# Side-chain edits to an antibody Fv against a Myxococcota J domain-containing protein

Target, a J domain-containing protein from Myxococcota: MSYREARELARLRHELRQRLLSSHGDGAQAVLARFRQAAEVHSSTSPELRGEYERWKLRFELLMNAPRPN

Starting Fv: VH: EVQLVESGGGLVQPGGSLRLSCAASGFTFSKYVMSWVRQAPGKGPEWVANISPDGDSTHYVDSVKGRFTISRDNAKNSLYLQMNSLRAEDTAVYYCARGMGKSVNLHYWGQGTLVTVSS VL: DIQMTQSPSSLSASVGDRVTVTCRASEFINYQLNWYQQKPGKAPKVLIYAAFLLKSGVPSRFSGSGSGTDFTLTISSLQPEDFATYYCQQFYYYPSTFGQGTKLEIK

The two are predicted to dock like this:
């Protein structure tokens, strides 16, 4: 993994934290998709990224879990 | 394998009562939100009610409030719908449904049981 | 209550076509929308949850997109087994509500 690619992963992690902790998942789809793509590209050299993607995805799913009162 | 099997449907006159049951297997029943969804002939589905894992929280669509009661028996892995003061518009196939995890999403559905309310 | 409006109400398409079905919510529902497929005599089956997440075991030709009020289900290359009625459902507010459905017929 190049220095530039490692920097991009760090940026995606930061953005995921903001979207999932501060914004109720707003705009998370694109960032999740980019993280998933990075995990696929680096699957042989950094297999742990798939597990990390699944944990981010689970956090998003939990935010989308329950209806609000009317 | 998640299985949900509804029973207790049938023909009933307006103003009558009916109790639906749903037998659950293949998962830890007491960990999940459970739901009833109905579908009138030729129409789309309508969410009816749900119940929290411990049974303490329930929600209903307005058209059934005061007439229908959702309940569960976690020891028997069973979900129930008590339907009172039935009306013709309650005629539908009634489905038992479960979410993914503790989600209220409807990821697993039973085969349904038909309720017909007619004179 | 949040009204879900699907478009079109029905369509016919050929095997291999790209098909798009839309769903519009009367209010903001974020990503809290599912897509279902229902074949005659069967219970609905979830295809897409959280607007864009594919349920395990569902073919990759199905995809979902959108957030807020406007949502799309796409079938990239229609297959004969895709003949069905498709429903969207919001679960952002109680009561949860479904769209009226889109009936897909294959020639």
């Amino acid at each position: 993994m190049s220095y530039r690619e490692a920097r991009e992963l760090a940026r995606l992690r930061h953005e995921l934290r903001q979207r999932l902790l501060s914004s109720h998942g707003d705009g998370a789809q694109a960032v999740l998709a980019r993280f998933r793509q990075a995990a696929e590209v680096h699957s042989s050299t950094s297999p742990e990224l798939r597990g990390e993607y699944e944990r981010w995805k689970l956090r998003f799913e939990l935010l989308m879990n329950a209806p609000r009162p009317n | 394998e998640v299985q949900l099997v509804e029973s207790g449907g049938g023909l009933v006159q307006p103003g009558g009562s009916l109790r639906l049951s749903c037998a659950a297997s293949g998962f830890t029943f007491s960990k999940y939100v459970m739901s009833w969804v109905r579908q009138a002939p030729g129409k789309g589905p309508e969410w009816v009610a749900n119940i929290s894992p411990d049974g303490d929280s329930t929600h209903y669509v307005d058209s059934v409030k005061g007439r229908f009661t959702i309940s569960r028996d976690n020891a028997k892995n069973s979900l129930y719908l008590q339907m009172n003061s039935l009306r013709a518009e309650d005629t539908a196939v009634y489905y038992c449904a479960r979410g993914m995890g503790k989600s209220v999403n409807l990821h697993y559905w039973g085969q349904g049981t038909l309720v017909t309310v007619s004179s | 209550d949040i009204q879900m409006t699907q478009s079109p109400s029905s369509l016919s398409a050929s095997v291999g076509d790209r098909v798009t079905v839309t769903c519009r919510a009367s209010e903001f529902i974020n990503y809290q929308l599912n897509w279902y497929q229902q074949k005659p005599g069967k219970a609905p089956k979830v295809l897409i949850y959280a607007a864009f997440l594919l349920k395990s075991g569902v073919p990759s030709r199905f995809s979902g997109s959108g957030s807020g009020t406007d949502f799309t289900l796409t079938i990239s290359s229609l297959q004969p087994e895709d003949f069905a009625t498709y429903y969207c459902q919001q679960f952002y507010y109680y009561p949860s509500t479904f769209g009226q459905g889109t009936k897909l017929e294959i020639k």

The site comprised target residues around His24 and Gln29, a helical stretch from Lys57 to Asn65, and the tail from Ala66 to Asn70. VL made most of the starting contacts, while CDR-H3 met Asn65 and Pro67. Numbering is sequential along each chain; binder residues are marked VH or VL, and unmarked residues belong to the target. All structures and outcomes were computed rather than measured, so each binding effect is a prediction. Each round edited the best design so far, termed the incumbent.

## Round 1: VL Gln32 to Val and VL Tyr94 to Ile

VL Gln32, in CDR-L1, lay against Met64 and hydrogen-bonded to the Ala66 backbone. VL Tyr94, in CDR-L3, rested on Pro67 and bonded to Asn70 through its backbone. The double variant was predicted to lose affinity. It could not be placed reliably, leaving the cause unresolved.

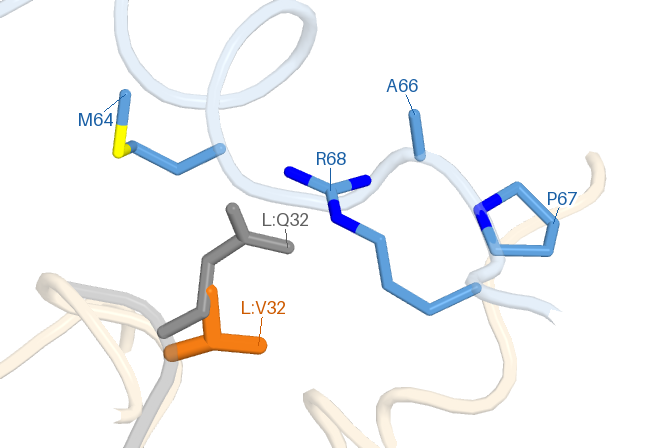
VL Gln32 to Val, with the old side chain gray, the new one orange, and target Met64, Ala66, Pro67 and Arg68 blue. Each close-up shows one of several predicted models, with close polar atoms joined by dashes; the text counts only contacts that most of the models share.

## Round 2: VL Tyr94 to Phe

This edit removed only the hydroxyl from the ring resting on Pro67. The Phe form performed worse than the incumbent in the prediction. No dependable pose emerged, so the hydroxyl's apparent value went unexplained.

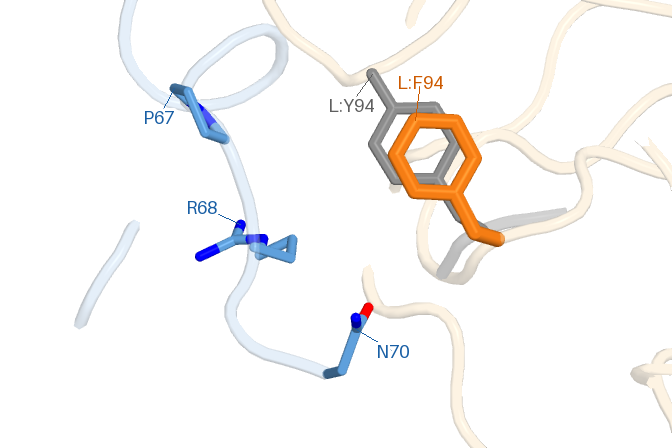
VL Tyr94 to Phe, with target Pro67, Arg68 and Asn70.

## Round 3: VL Phe91 to Leu

VL Phe91, in CDR-L3, grazed Met64, Ala66 and Pro67. With Leu, predicted binding held steady, and the incumbent stayed. Leu still brushed Ala66 and Pro67, suggesting that a smaller hydrophobic group sufficed for such light contact.

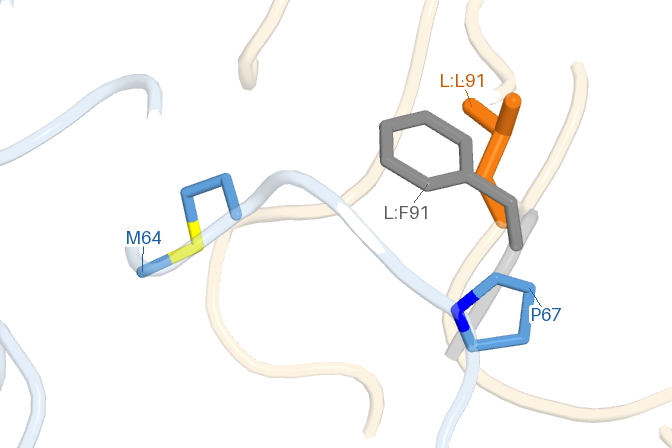
VL Phe91 to Leu, with target Met64 and Pro67.

## Round 4: VL Tyr93 to Phe

VL Tyr93, in CDR-L3, lay against Arg68. The computed result was a neutral change, which was not adopted. Phe kept that contact, so the hydroxyl appeared dispensable. Elsewhere, VH Ser103 gained a hydrogen bond to Asn65, and VH Val104 met Ala66.

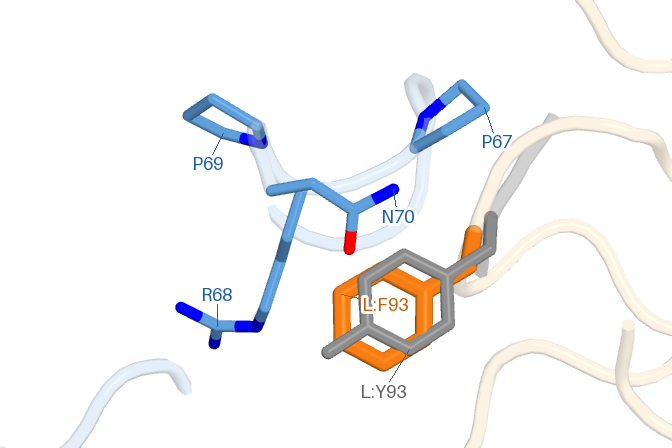
VL Tyr93 to Phe, with target Pro67 through Asn70.

## Round 5: VH Val104 to Phe

VH Val104, in CDR-H3, touched Pro67 and shared a main-chain hydrogen bond with Asn65. The variant was predicted to keep the incumbent's affinity and was set aside. Phe made no lasting target contact, but VH Asn105 settled against Asn65, perhaps compensating.

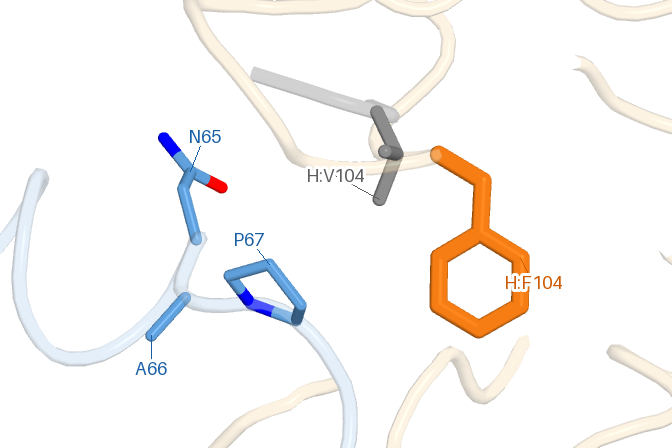
VH Val104 to Phe, with target Asn65, Ala66 and Pro67.

## Round 6: VH Met100 to Lys and VL Tyr92 to Arg

VH Met100, in CDR-H3, scarcely reached Glu61. VL Tyr92, in CDR-L3, lay against Arg68, their backbones hydrogen-bonded. The edited form performed better in the prediction and became the incumbent.

VH Lys100 formed a salt bridge with Glu61, while VL Arg92 kept both Arg68 contacts despite bringing like charges together. VH Ser103 gained a hydrogen bond to the Asn65 backbone as VH Val104 lost its own. The salt bridge was a plausible source of the gain, but neither edit was tested alone.

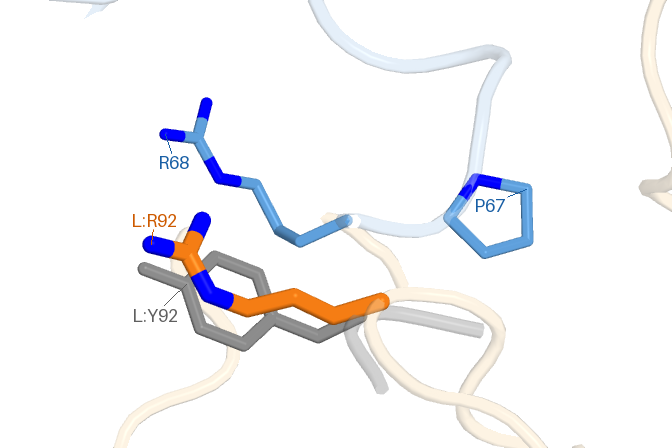
VL Tyr92 to Arg, with target Pro67 and Arg68.

## Round 7: VL Tyr93 to Ser

This edit removed the ring lying against Arg68. Modelled binding stayed about level, and Tyr was retained. Ser gave up Arg68 and only skimmed Pro67. Together with round 4, this suggested that the ring contributed little.

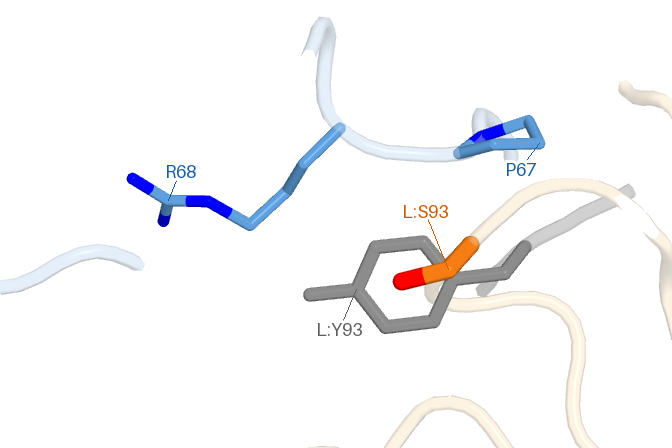
VL Tyr93 to Ser, with target Pro67 and Arg68.

## Round 8: VL Phe28 to Tyr and VL Asn30 to Tyr

In CDR-L1, VL Phe28 had no persistent target contact, while VL Asn30 touched Met64 and hydrogen-bonded to the His24 backbone. The pair amounted to a predicted improvement and was carried forward.

VL Tyr28 lay against Asp26 and hydrogen-bonded to it, and VL Tyr30 covered His24 and Asp26. New hydrogen bonds also joined VL Tyr31 to the Gln29 backbone, and VL Gln32 and VL Arg92 to His24. Fuller engagement of this polar loop probably helped, though the edits' shares could not be separated.

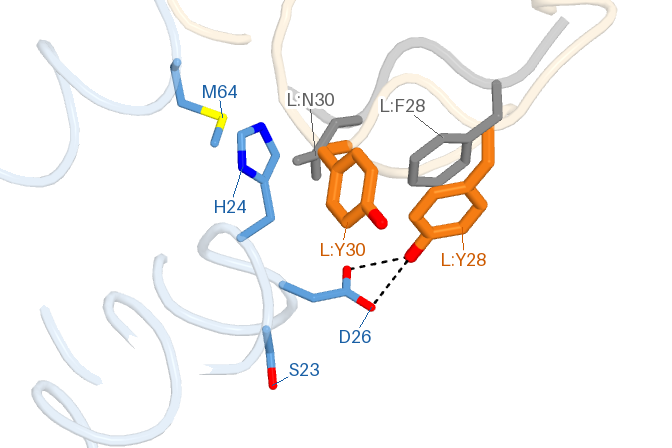
VL Phe28 to Tyr and VL Asn30 to Tyr, with target Ser23, His24, Asp26 and Met64.

## Round 9: VL Tyr31 to Pro and VL Tyr49 to Gln

VL Tyr31, in CDR-L1, contacted Gln29, Phe60 and Met64 and bonded to the Gln29 backbone. The framework residue VL Tyr49 held Glu61 by packing and a hydrogen bond. The variant was predicted to lose much affinity. No reliable pose was found; removing both rings may have stripped the helix contact, and proline may have distorted CDR-L1.

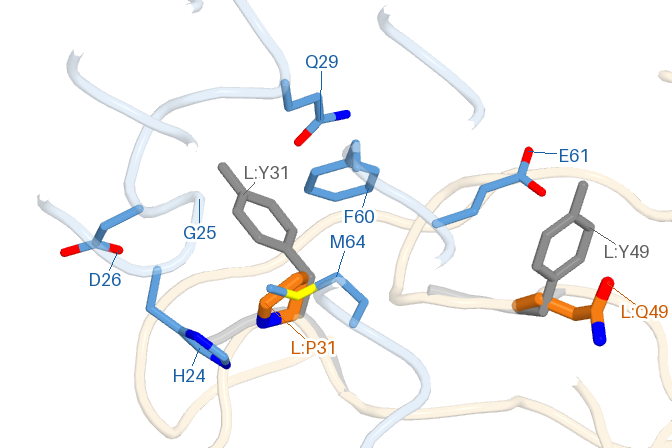
VL Tyr31 to Pro and VL Tyr49 to Gln, laid onto the earlier design's pose, with target Gln29, Phe60, Glu61 and Met64.

## Round 10: VH Ser103 to Thr and VL Tyr31 to His

VH Ser103, in CDR-H3, rested on Asn65, and VL Tyr31 spanned Gln29, Phe60 and Met64. In the model, this form performed worse than the incumbent.

Thr kept the Asn65 contact, whereas His kept only Phe60. Elsewhere, VL Ala50 met Phe60, VL Phe52 met Leu32, and VL Ser67 hydrogen-bonded to Asp26. The smaller ring's reduced reach may have been costly, but an effect of Thr could not be excluded.

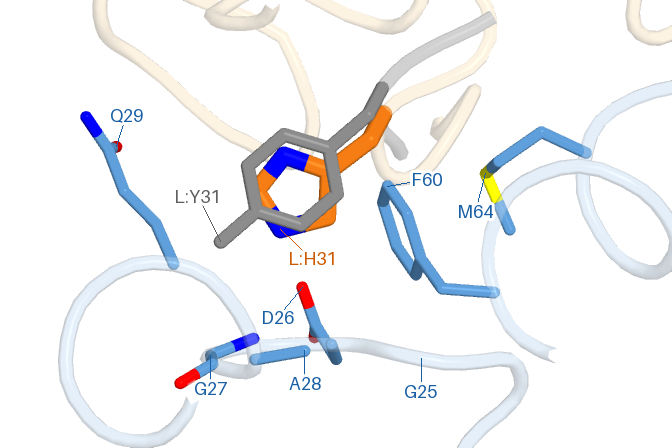
VL Tyr31 to His, with target Gly25 through Gln29, Phe60 and Met64.

## Round 11: VL Phe52 to Tyr

VL Phe52, in CDR-L2, sat against Gln29 and Phe60. With Tyr, predicted binding deteriorated sharply. No trustworthy pose was available to show why; one possibility was that the added hydroxyl found neither room nor a polar partner.

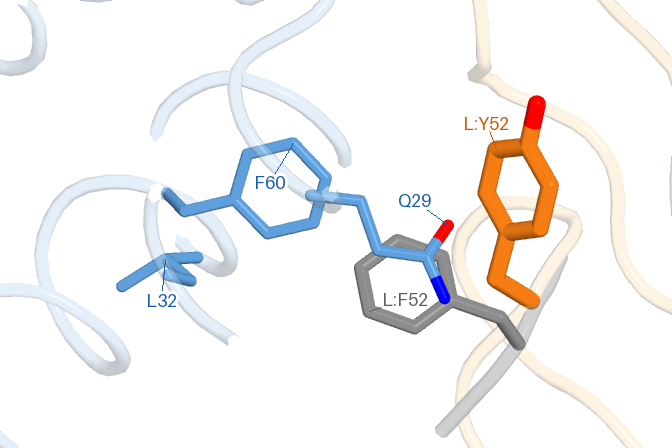
VL Phe52 to Tyr, with target Gln29, Leu32 and Phe60.

## Round 12: VL Tyr30 to Lys and VL Phe91 to Glu

VL Tyr30 covered His24 and Asp26, and VL Phe91 lightly touched Met64, Asn65 and Pro67. The computed outcome was a large setback. The variant's placement was uncertain, and either losing the ring at His24 or burying a carboxylate could have been responsible.

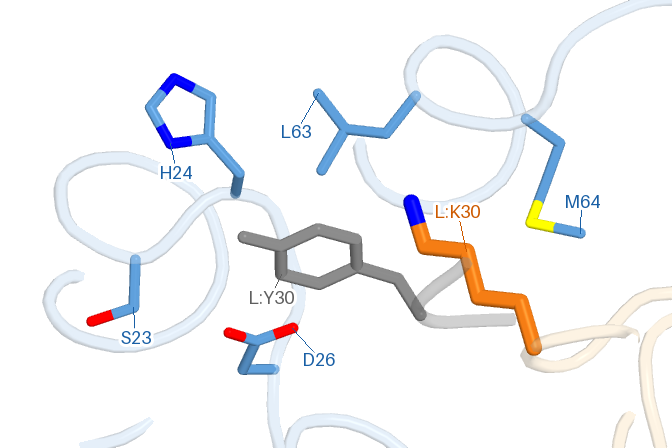
VL Tyr30 to Lys, with target Ser23, His24, Asp26, Leu63 and Met64.

## Round 13: VH Ser103 to Gly

This edit deleted the side chain resting on Asn65. The variant was predicted to gain affinity and became the incumbent. Gly made only marginal contact with Asn65, so its own contacts did not explain the gain. Extra room or backbone freedom may have let CDR-H3 settle more favorably.

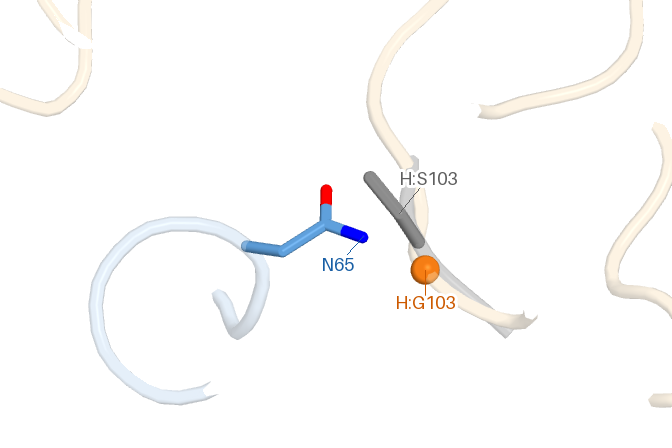
VH Ser103 to Gly, with target Asn65.

## Round 14: VH Asp56 to Ser and VL Phe91 to Tyr

VH Asp56, in CDR-H2, had no stable target contact, while VL Phe91 now lay against Asn65. This form was predicted to perform worse than the incumbent. VH Ser56 likewise stayed unengaged, and VL Tyr91 only grazed Met64 and Pro67. Lost packing at Asn65 was a possible cause, although the edits were not separated.

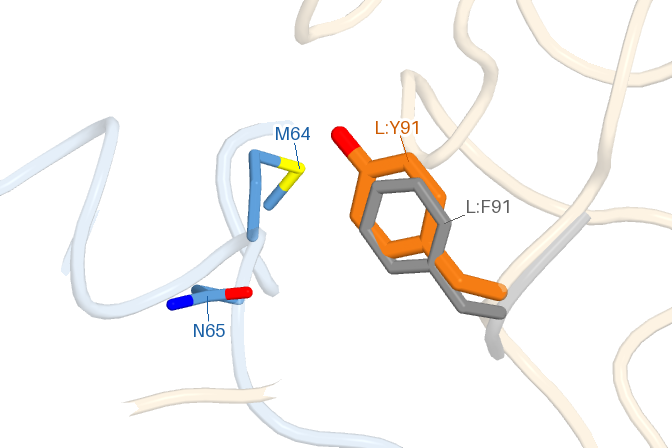
VL Phe91 to Tyr, with target Met64 and Asn65.

## Round 15: VH Asn105 to Arg and VL Phe91 to Tyr

Both original residues lay against Asn65, and VH Asn105, in CDR-H3, also hydrogen-bonded to it through backbone and side chain. Modelled binding deteriorated greatly versus the incumbent.

Arg retained hydrogen bonding to Asn65 but lost the backbone bond and packing. VL Tyr91 bonded to the Met64 backbone, and VL Tyr31 reached Gly25 and Asp26. These additions apparently could not offset the looser fit around Asn65.

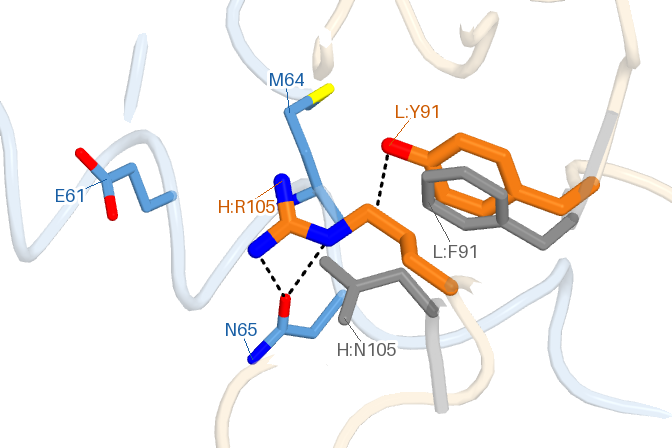
VL Phe91 to Tyr and VH Asn105 to Arg, with target Glu61, Met64 and Asn65.

## Round 16: VH Asn105 to Arg

The amide gripping Asn65 was replaced alone. The predicted result was a setback, though smaller than in round 15. Arg still touched and hydrogen-bonded to Asn65 but lacked the backbone bond, perhaps because its bulk shifted the loop. The comparison implied that VL Tyr91 had deepened the previous loss.

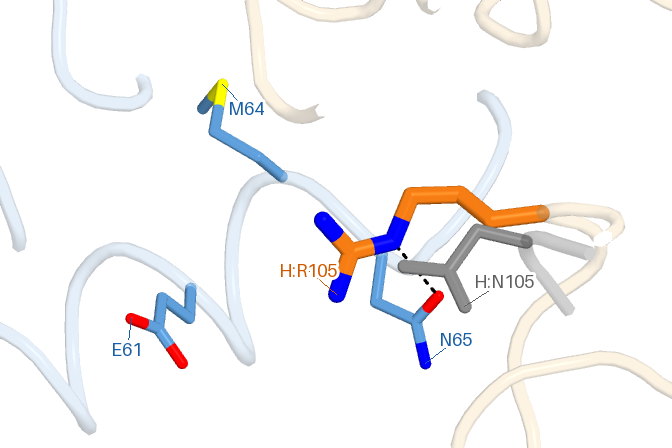
VH Asn105 to Arg, with target Glu61, Met64 and Asn65.

## The final design and the target's preferences

Best design overall: VH: EVQLVESGGGLVQPGGSLRLSCAASGFTFSKYVMSWVRQAPGKGPEWVANISPDGDSTHYVDSVKGRFTISRDNAKNSLYLQMNSLRAEDTAVYYCARGKGKGVNLHYWGQGTLVTVSS VL: DIQMTQSPSSLSASVGDRVTVTCRASEYIYYQLNWYQQKPGKAPKVLIYAAFLLKSGVPSRFSGSGSGTDFTLTISSLQPEDFATYYCQQFRYYPSTFGQGTKLEIK

It carried VH Met100 to Lys, VH Ser103 to Gly, VL Phe28 to Tyr, VL Asn30 to Tyr and VL Tyr92 to Arg. Its predicted binding was far better than that of the starting Fv, with moderate confidence in the modelled interface.

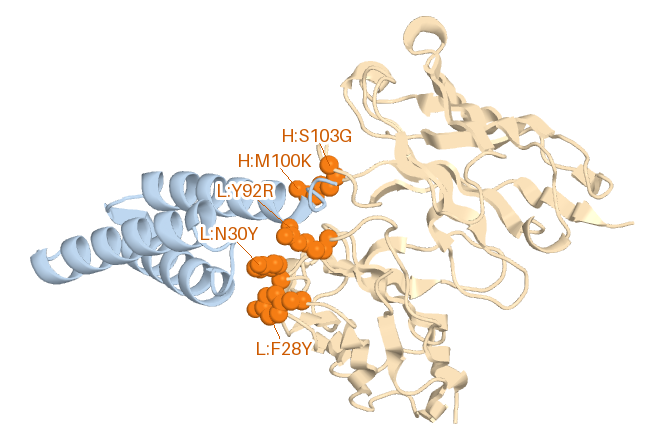
The final complex, with the target pale blue, the binder pale orange and side chains differing from the start as orange spheres.

The predictions favored aromatic coverage of Gln29, Phe60 and Met64 by VL Tyr31 and VL Phe52, flanked by tyrosines at VL 28 and 30 along the His24 to Asp26 loop. In the favored arrangement, Glu61 met a cation at VH 100 and a hydrogen-bonding ring at VL 49. VL Gln32 and VL Arg92 linked His24 to the tail, where VL Tyr94 covered Pro67. Around Asn65, the models preferred Gly at VH 103, a compact amide at VH 105 and a nonpolar side chain at VL 91.

VL 93 and VH 104 tolerated the replacements tried. The predictions disfavored adding a hydroxyl at VL 52, removing one at VL 94, and placing Arg at VH 105. On the less direct evidence of paired edits, they also argued against polar groups at VL 91 and against replacing VL Gln32 or the tyrosines at VL 30, 31 and 49.